The target is a YgiT-type zinc finger protein from a Micrarchaeota archaeon. Its sequence: MKMICTKCKQEAKKVVLDSYEHERGIKLKDVEAYECPKCHEFIFTEKQMEEIEKRTEAIKVHNFSFERKITVSGRSLVINIPEDITRHMKLVKGMRARLTPIDDKELLIEIK

The site is a group of strands and adjoining loops, and the binder is a nanobody. Starting design: QVQLVESGGGSVQAGGSLRLSCAASGYTDSIARTAWFRQAPGKGDERVAVIDIPSDDTNYADSVKGRFTISQDNAKNTVYLQMNSLKPEDTALYYCASFIYTSPDRIKTNWGQGTQVTVSS

The two are predicted to dock like this:
Amino acid sequence: MKMICTKCKQEAKKVVLDSYEHERGIKLKDVEAYECPKCHEFIFTEKQMEEIEKRTEAIKVHNFSFERKITVSGRSLVINIPEDITRHMKLVKGMRARLTPIDDKELLIEIK
Amino acid sequence: QVQLVESGGGSVQAGGSLRLSCAASGYTDSIARTAWFRQAPGKGDERVAVIDIPSDDTNYADSVKGRFTISQDNAKNTVYLQMNSLKPEDTALYYCASFIYTSPDRIKTNWGQGTQVTVSS
């Protein structure tokens, strides 16, 4: 498939970017793209952009991760939801959640 | 390695001007191009201007053409973005990137941390 720069009307050449930030602060390595030889704009196919978005989201999930100790409140085990998660998901008192154990180490929490 | 540090961001009223600087250090002799990008809240990245370092050729996004000017001072390894006639929609994190060809089909990229520009009405 040939990629054409819409601004310059020239065939773009396939390149590999050593790093690329689709979202600020999240660097992807070895990103495939096309470069216009005239204006040097980078052009991504739909498949390339889908891969970039998937890789970016995976890093965000990994980096937006928190460790908290399981503690006790009376007879119940509790874990505090980090404030960053509370703000991000807009959690407020009174919301309901479904808790589903996935395996011995993963608990799915679905906010209703 | 190339390190990029932006400066010159801040708050300004609509119609005002700001000048951003992108200072490069390290192995700067091989930089082929330096570009300014911006990321506004809720929007993807936009390349606003690019300068070809050896030739001094420039290119601009239509949204800023006539208002922004990219330039360079090679003695200082610094690229500038002069932003005039600023509008609230120009509010964004502005960051620079440098591009080096390590082979005909491979580009080493270096990205700055960014500087905030806020334009109030």

Residues are numbered sequentially along each chain, not by an antibody scheme. All structures and outcomes are computed, and none has been measured in an experiment.

At the start, the binder's CDR3 pairs backbone to backbone with the target strand at Val16 and Asp18. On a neighbouring patch, binder Arg33, Phe99 and Tyr101 meet target Glu35, His40 and Phe42. Each variant is made from the best design so far, the incumbent, and compared with it.

The combination R33S, F99I and Y101D seems to diminish predicted affinity greatly, and no reliable complex emerges. It replaces both binder partners of target Glu35 and the ring lying against Phe42. An aspartate near that glutamate may be repelled, but the three effects cannot be separated.

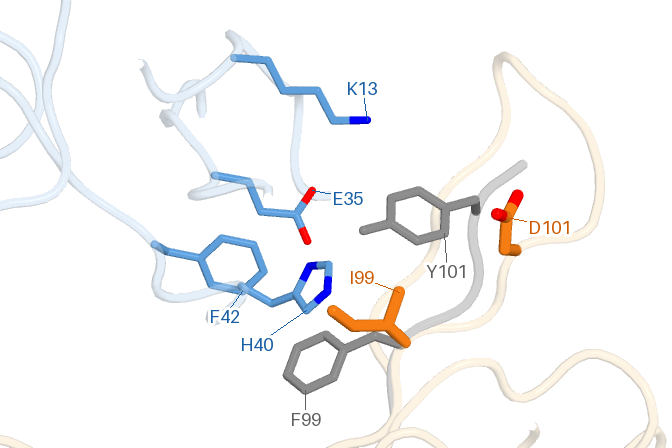
F99I and Y101D overlaid on the earlier pose, with old side chains gray, new ones orange, and target Lys13, Glu35, His40 and Phe42 blue. These views use one predicted model apiece and draw its polar contacts as dashes; the description keeps to bonds found in a majority of the models.

Predicted affinity after R33Q and V50G is about unchanged. In CDR1, Gln33 still rests on target His40 but gives up the salt bridge to Glu35, while CDR2 position 50 has no steady contact before or after. New contacts, including a salt bridge from binder Lys108 to target Asp18, may offset the losses. The starting design stays.

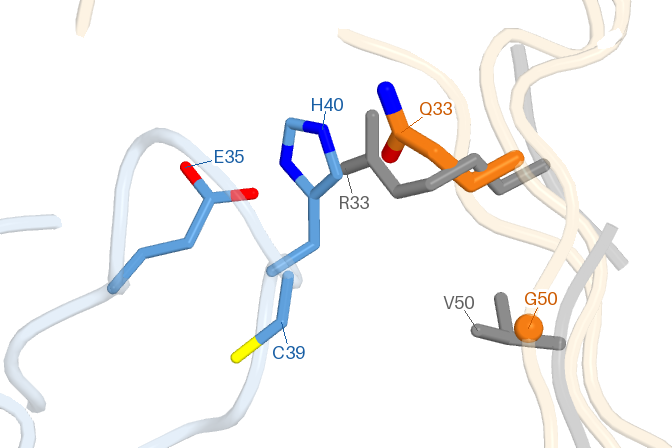
R33Q and V50G beside target Glu35, Cys39 and His40.

The binder carrying R33Y, N59Q and P104R is predicted to outperform the incumbent. Tyr33 trades the salt bridge with target Glu35 for a hydrogen bond and lies against both Glu35 and His40, suggesting that a polar ring suits this patch. In CDR2, Gln59 exchanges a hydrogen bond to target Lys7 for packing against Cys39, and binder Asp52 gains a hydrogen bond to target His40. In CDR3, Arg104 loses proline's backbone bond to target Lys13 and finds no steady partner. All three mutations are carried forward, with the credit unassigned.

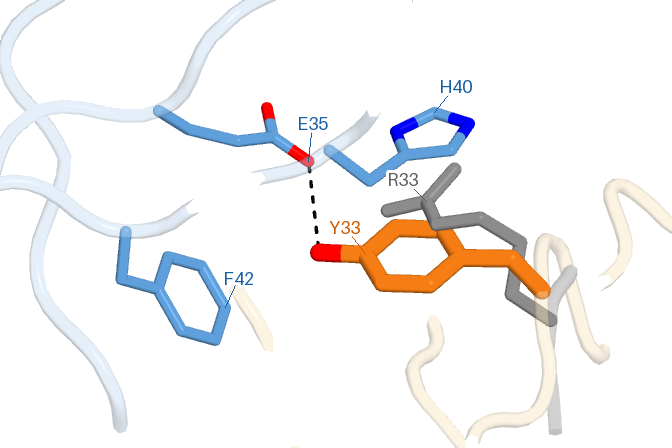
R33Y beside target Glu35, His40 and Phe42.

The CDR3 pair Y101R and T109I seems to enhance modelled affinity. Arg101 makes a salt bridge with target Glu35, where tyrosine hydrogen-bonded to Glu35 and His40. Ile109 gives up threonine's side-chain hydrogen bonds to target Asp18 and Ser19, but packs against Tyr20 as well as Leu17 and pairs with the Asp18 backbone. Binder Trp111 gains a bond to the backbone of target Ser19, while binder Lys108 loses a salt bridge to target Asp18. Charge pairing and added nonpolar contact may both help, and both mutations join the incumbent.

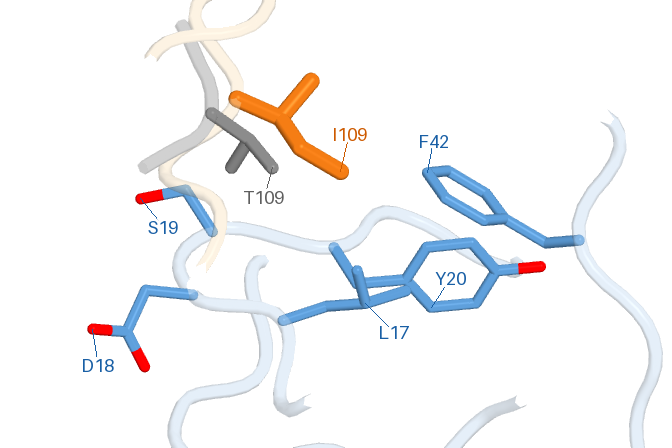
T109I among target Leu17, Asp18, Ser19 and Tyr20.

Computed affinity after D105L, R106G and I109A is sharply reduced. Leu105 keeps the backbone bond to target Val16, but Gly106 only grazes that residue and lacks arginine's salt bridges to target Asp18 and Asp30. Ala109 no longer packs against target Leu17 and Tyr20. Backbone bonds probably need the support of these side chains.

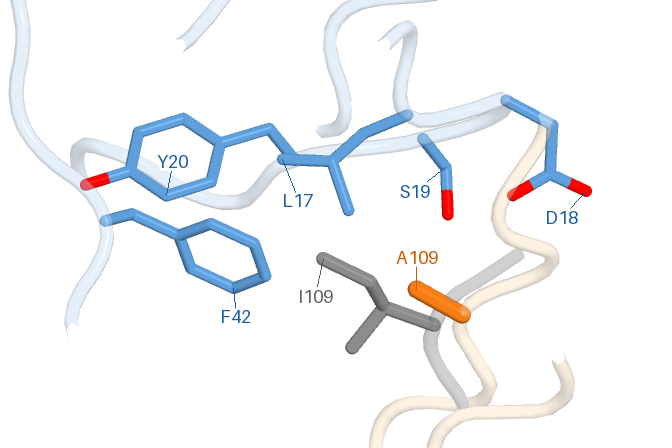
I109A beside target Leu17, Asp18, Ser19 and Tyr20.

With Q59N, D105T and I109T, the binder is predicted to underperform the incumbent. Asn59 still touches target Cys39, and Thr105 keeps its backbone bond to target Val16. Thr109 recovers hydrogen bonds to target Asp18 and Ser19 but loses Tyr20, which suggests that polar contacts here are a poor trade for nonpolar packing.

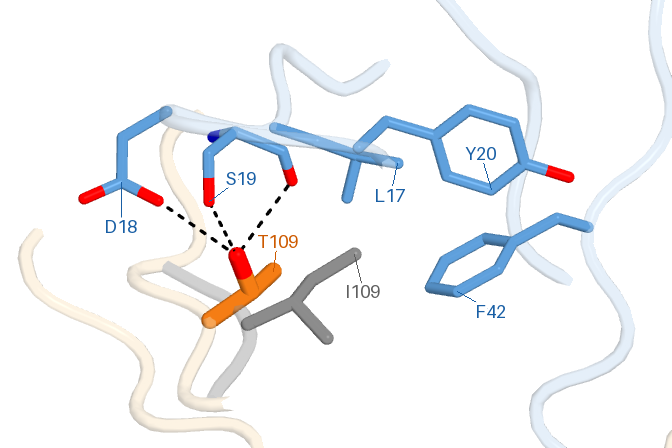
I109T beside target Leu17, Asp18, Ser19 and Tyr20.

Together, F99L and R101K seem to diminish predicted affinity severely, leaving no dependable placement on the target. In the incumbent, Phe99 lies against target Phe42 and Arg101 pairs with target Glu35. The mutations preserve hydrophobicity and charge, so the ring's shape, arginine's reach or both may matter.

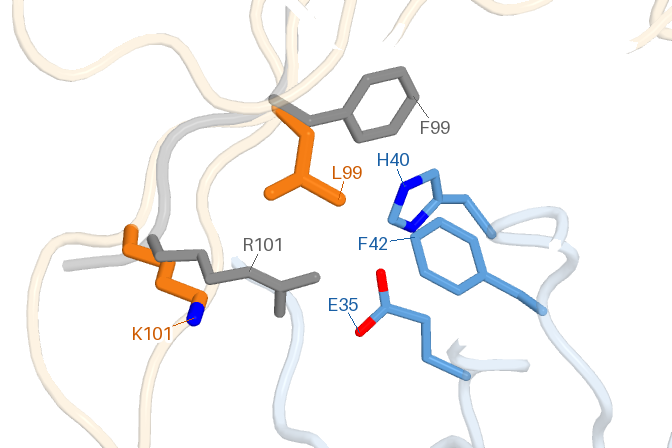
F99L and R101K overlaid on the earlier pose, near target Glu35, His40 and Phe42.

Expected affinity after R101K, R106Y and I109V is far lower, and the pose is too uncertain to read. Tyr106 cannot supply arginine's charge to target Asp18 and Asp30. The other mutations shorten the side chains facing target Glu35 and Tyr20, so several losses may add up.

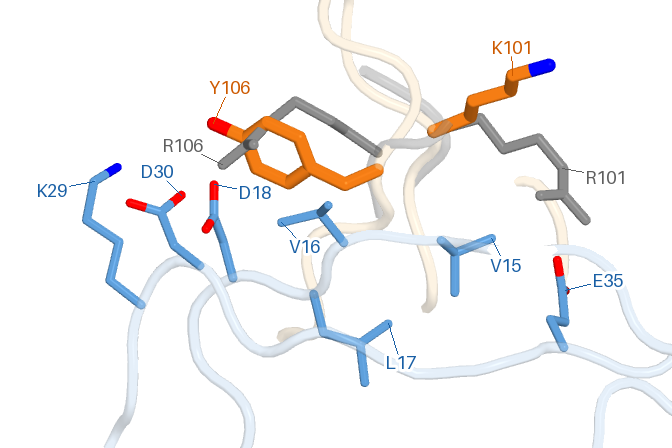
R106Y and R101K overlaid on the earlier pose, near target Val16, Asp18, Asp30 and Glu35.

The variant carrying R101H and R106K falls far short of the incumbent in predicted binding. His101 offers target Glu35 a hydrogen bond in place of a salt bridge. Lys106, though positive, bridges neither target Asp18 nor Asp30 and hardly reaches Val16. Binder Ile109 also loses target Tyr20. Arginine's broad guanidinium group may span the two acids in a way that a single amine cannot.

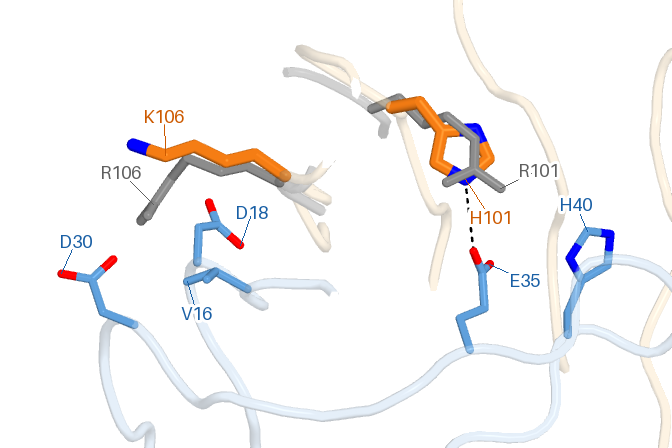
R106K and R101H with target Val16, Asp18, Asp30, Glu35 and His40.

Y33N with I107P seems to diminish computed affinity drastically, and no trustworthy complex forms. Binder Ile107 had packed against target Val15, Leu17 and Phe42 while pairing with the backbone of Val16 and Asp18. Proline lacks an amide hydrogen and probably disrupts that pairing, while Asn33 removes the ring from target Glu35 and His40.

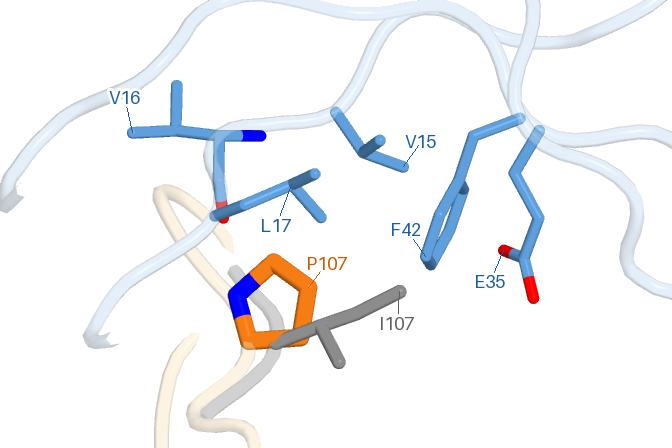
I107P overlaid on the earlier pose, near target Val15, Val16, Leu17 and Phe42.

Modelled affinity after V50I, D105S and R106Y is greatly reduced, with the binder's placement unresolved. Binder Val50 had only brushed target Cys39 and His40, and Asp105 had bonded through its backbone. Losing the salt bridges from Arg106 to target Asp18 and Asp30 is a plausible cause, though it is not isolated.

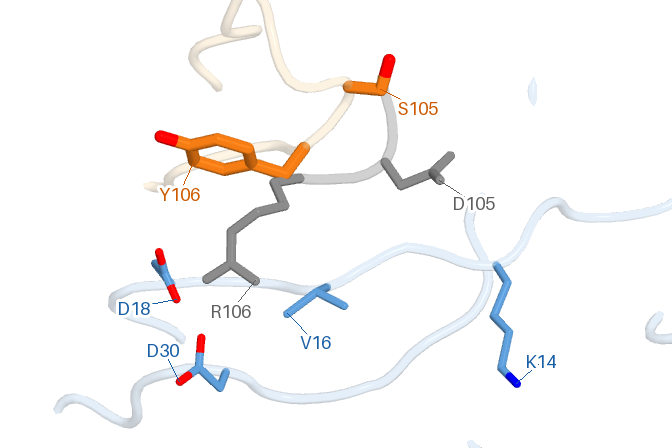
R106Y and D105S overlaid on the earlier pose, near target Lys14, Val16, Asp18 and Asp30.

Carrying S55T, Q59N and D105L, the binder is predicted to underperform the incumbent by a wide margin. CDR2 position 55 still has no steady contact, Asn59 stays on target Cys39, and Leu105 keeps the backbone bond to target Val16. Farther along, binder Ile109 loses its pairing with target Asp18 and its packing against Tyr20, and binder Trp111 loses its bond to target Ser19. Contacts at the mutated positions do not explain this.

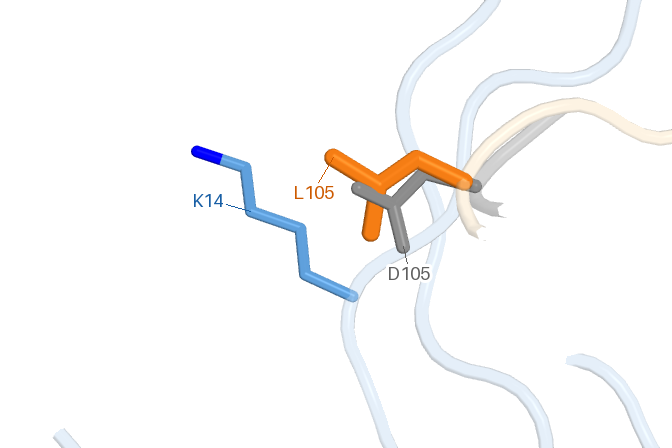
D105L beside target Lys14.

The set R106L, K108R and I109N seems to diminish predicted affinity steeply and yields no credible pose. Binder Lys108 had little contact to lose. Leu106, however, removes the charge facing target Asp18 and Asp30, and Asn109 puts a polar amide where isoleucine met target Leu17 and Tyr20. Either could undermine the strand pairing.

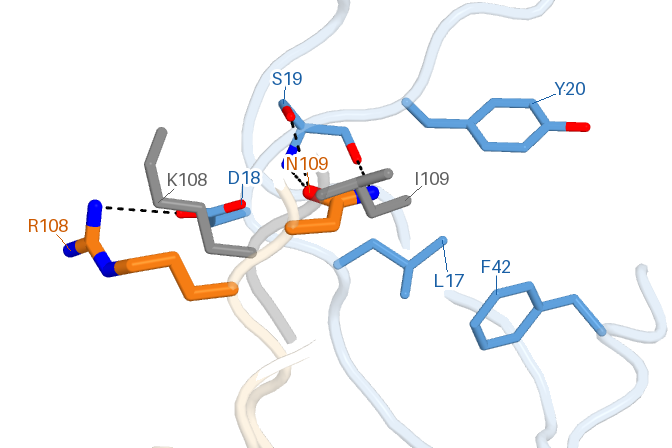
I109N and K108R overlaid on the earlier pose, near target Leu17, Asp18, Ser19 and Tyr20.

Computed affinity after R101K and I109Y is much reduced. Lys101 retains the salt bridge to target Glu35. Tyr109 contacts target Ser19 instead of Leu17, Asp18 and Tyr20, and binder framework residues Tyr95 and Gln113 lose target Arg24. The ring may be too bulky for isoleucine's place, although a cost from lysine cannot be excluded.

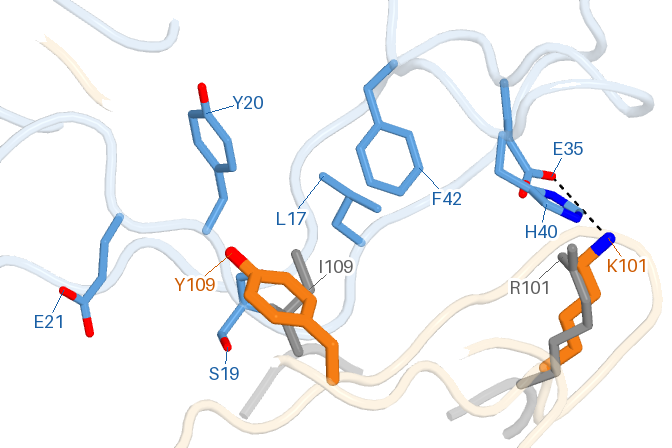
I109Y and R101K with target Leu17, Ser19, Tyr20 and Glu35.

The binder bearing D52E, D105E and R106K trails the incumbent badly in modelled binding. Glu52 keeps the hydrogen bond to target His40 and adds packing, and Glu105 keeps the backbone bond to target Val16. Lys106 again makes neither of arginine's salt bridges, and binder Ile109 again loses target Tyr20. The repetition suggests that charge alone is insufficient at position 106.

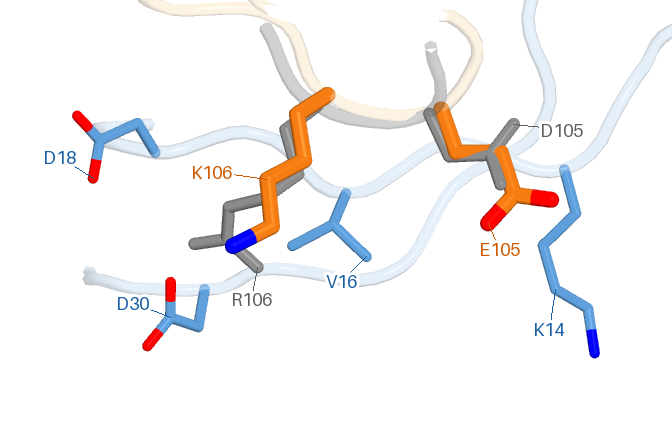
D105E and R106K with target Lys14, Val16, Asp18 and Asp30.

Y33Q with D105A seems to diminish expected affinity heavily, leaving the complex uncertain. Gln33 removes the ring that covered target Glu35 and His40, while Ala105 could in principle keep the backbone bond to target Val16. Glutamine was tolerated at binder position 33 earlier, but in place of arginine. Tyrosine may simply offer more, or Asp105 may have a role that its contacts do not reveal.

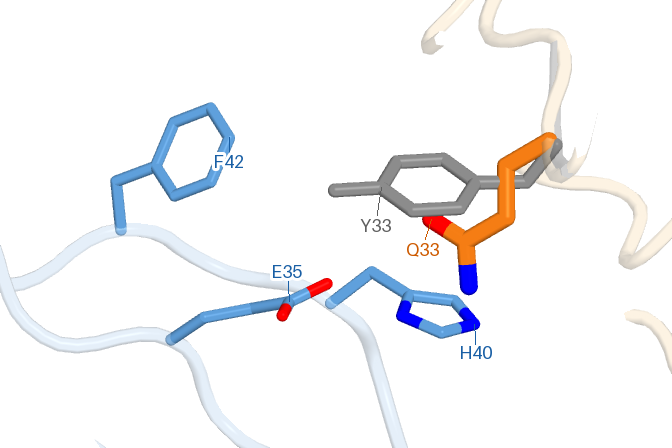
Y33Q overlaid on the earlier pose, near target Glu35, His40 and Phe42.

Predicted affinity after Y33R and I109P is far lower, with no reliable pose. Arg33 restores the starting residue at the expense of tyrosine's packing against target Glu35. Pro109 cannot donate a backbone hydrogen bond and probably distorts the stretch that meets target Leu17, Asp18 and Tyr20.

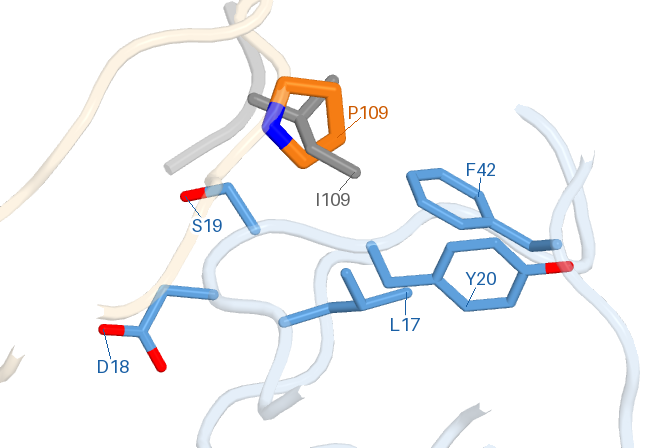
I109P overlaid on the earlier pose, near target Leu17, Asp18, Ser19 and Tyr20.

The best design overall carries R33Y, N59Q, Y101R, P104R and T109I. Its interface is modelled with confidence, and it is predicted to bind far better than the start. Final sequence: QVQLVESGGGSVQAGGSLRLSCAASGYTDSIAYTAWFRQAPGKGDERVAVIDIPSDDTQYADSVKGRFTISQDNAKNTVYLQMNSLKPEDTALYYCASFIRTSRDRIKINWGQGTQVTVSS

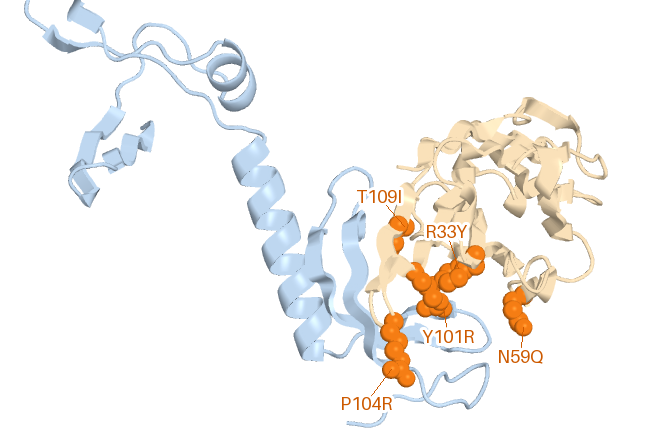
The final complex, with the target pale blue, the binder pale orange and the side chains that differ from the start as orange spheres.

The predictions favor a CDR3 that pairs with the target backbone at Val16 and Asp18 and supports that pairing with side chains. Binder position 106 does best as arginine, facing target Asp18 and Asp30. Positions 107 and 109 do best as isoleucine, covering target Val15, Leu17, Tyr20 and Phe42. On the neighbouring patch, they favor binder Arg101 against target Glu35, Tyr33 across target Glu35 and His40, and Phe99 against target Phe42. These preferences are inferred, since every variant combines mutations.

The predictions argue against proline in the paired strand, against small, polar or aromatic residues at binder position 109, and against treating lysine as a substitute for Arg101 or Arg106. Binder Asp105 is also worth keeping: its only steady contact is through the backbone, yet every variant that replaces it fares worse. A salt bridge from binder Lys108 to target Asp18 appears in better and worse variants alike, so it is a poor reason to give up nonpolar packing along the strand.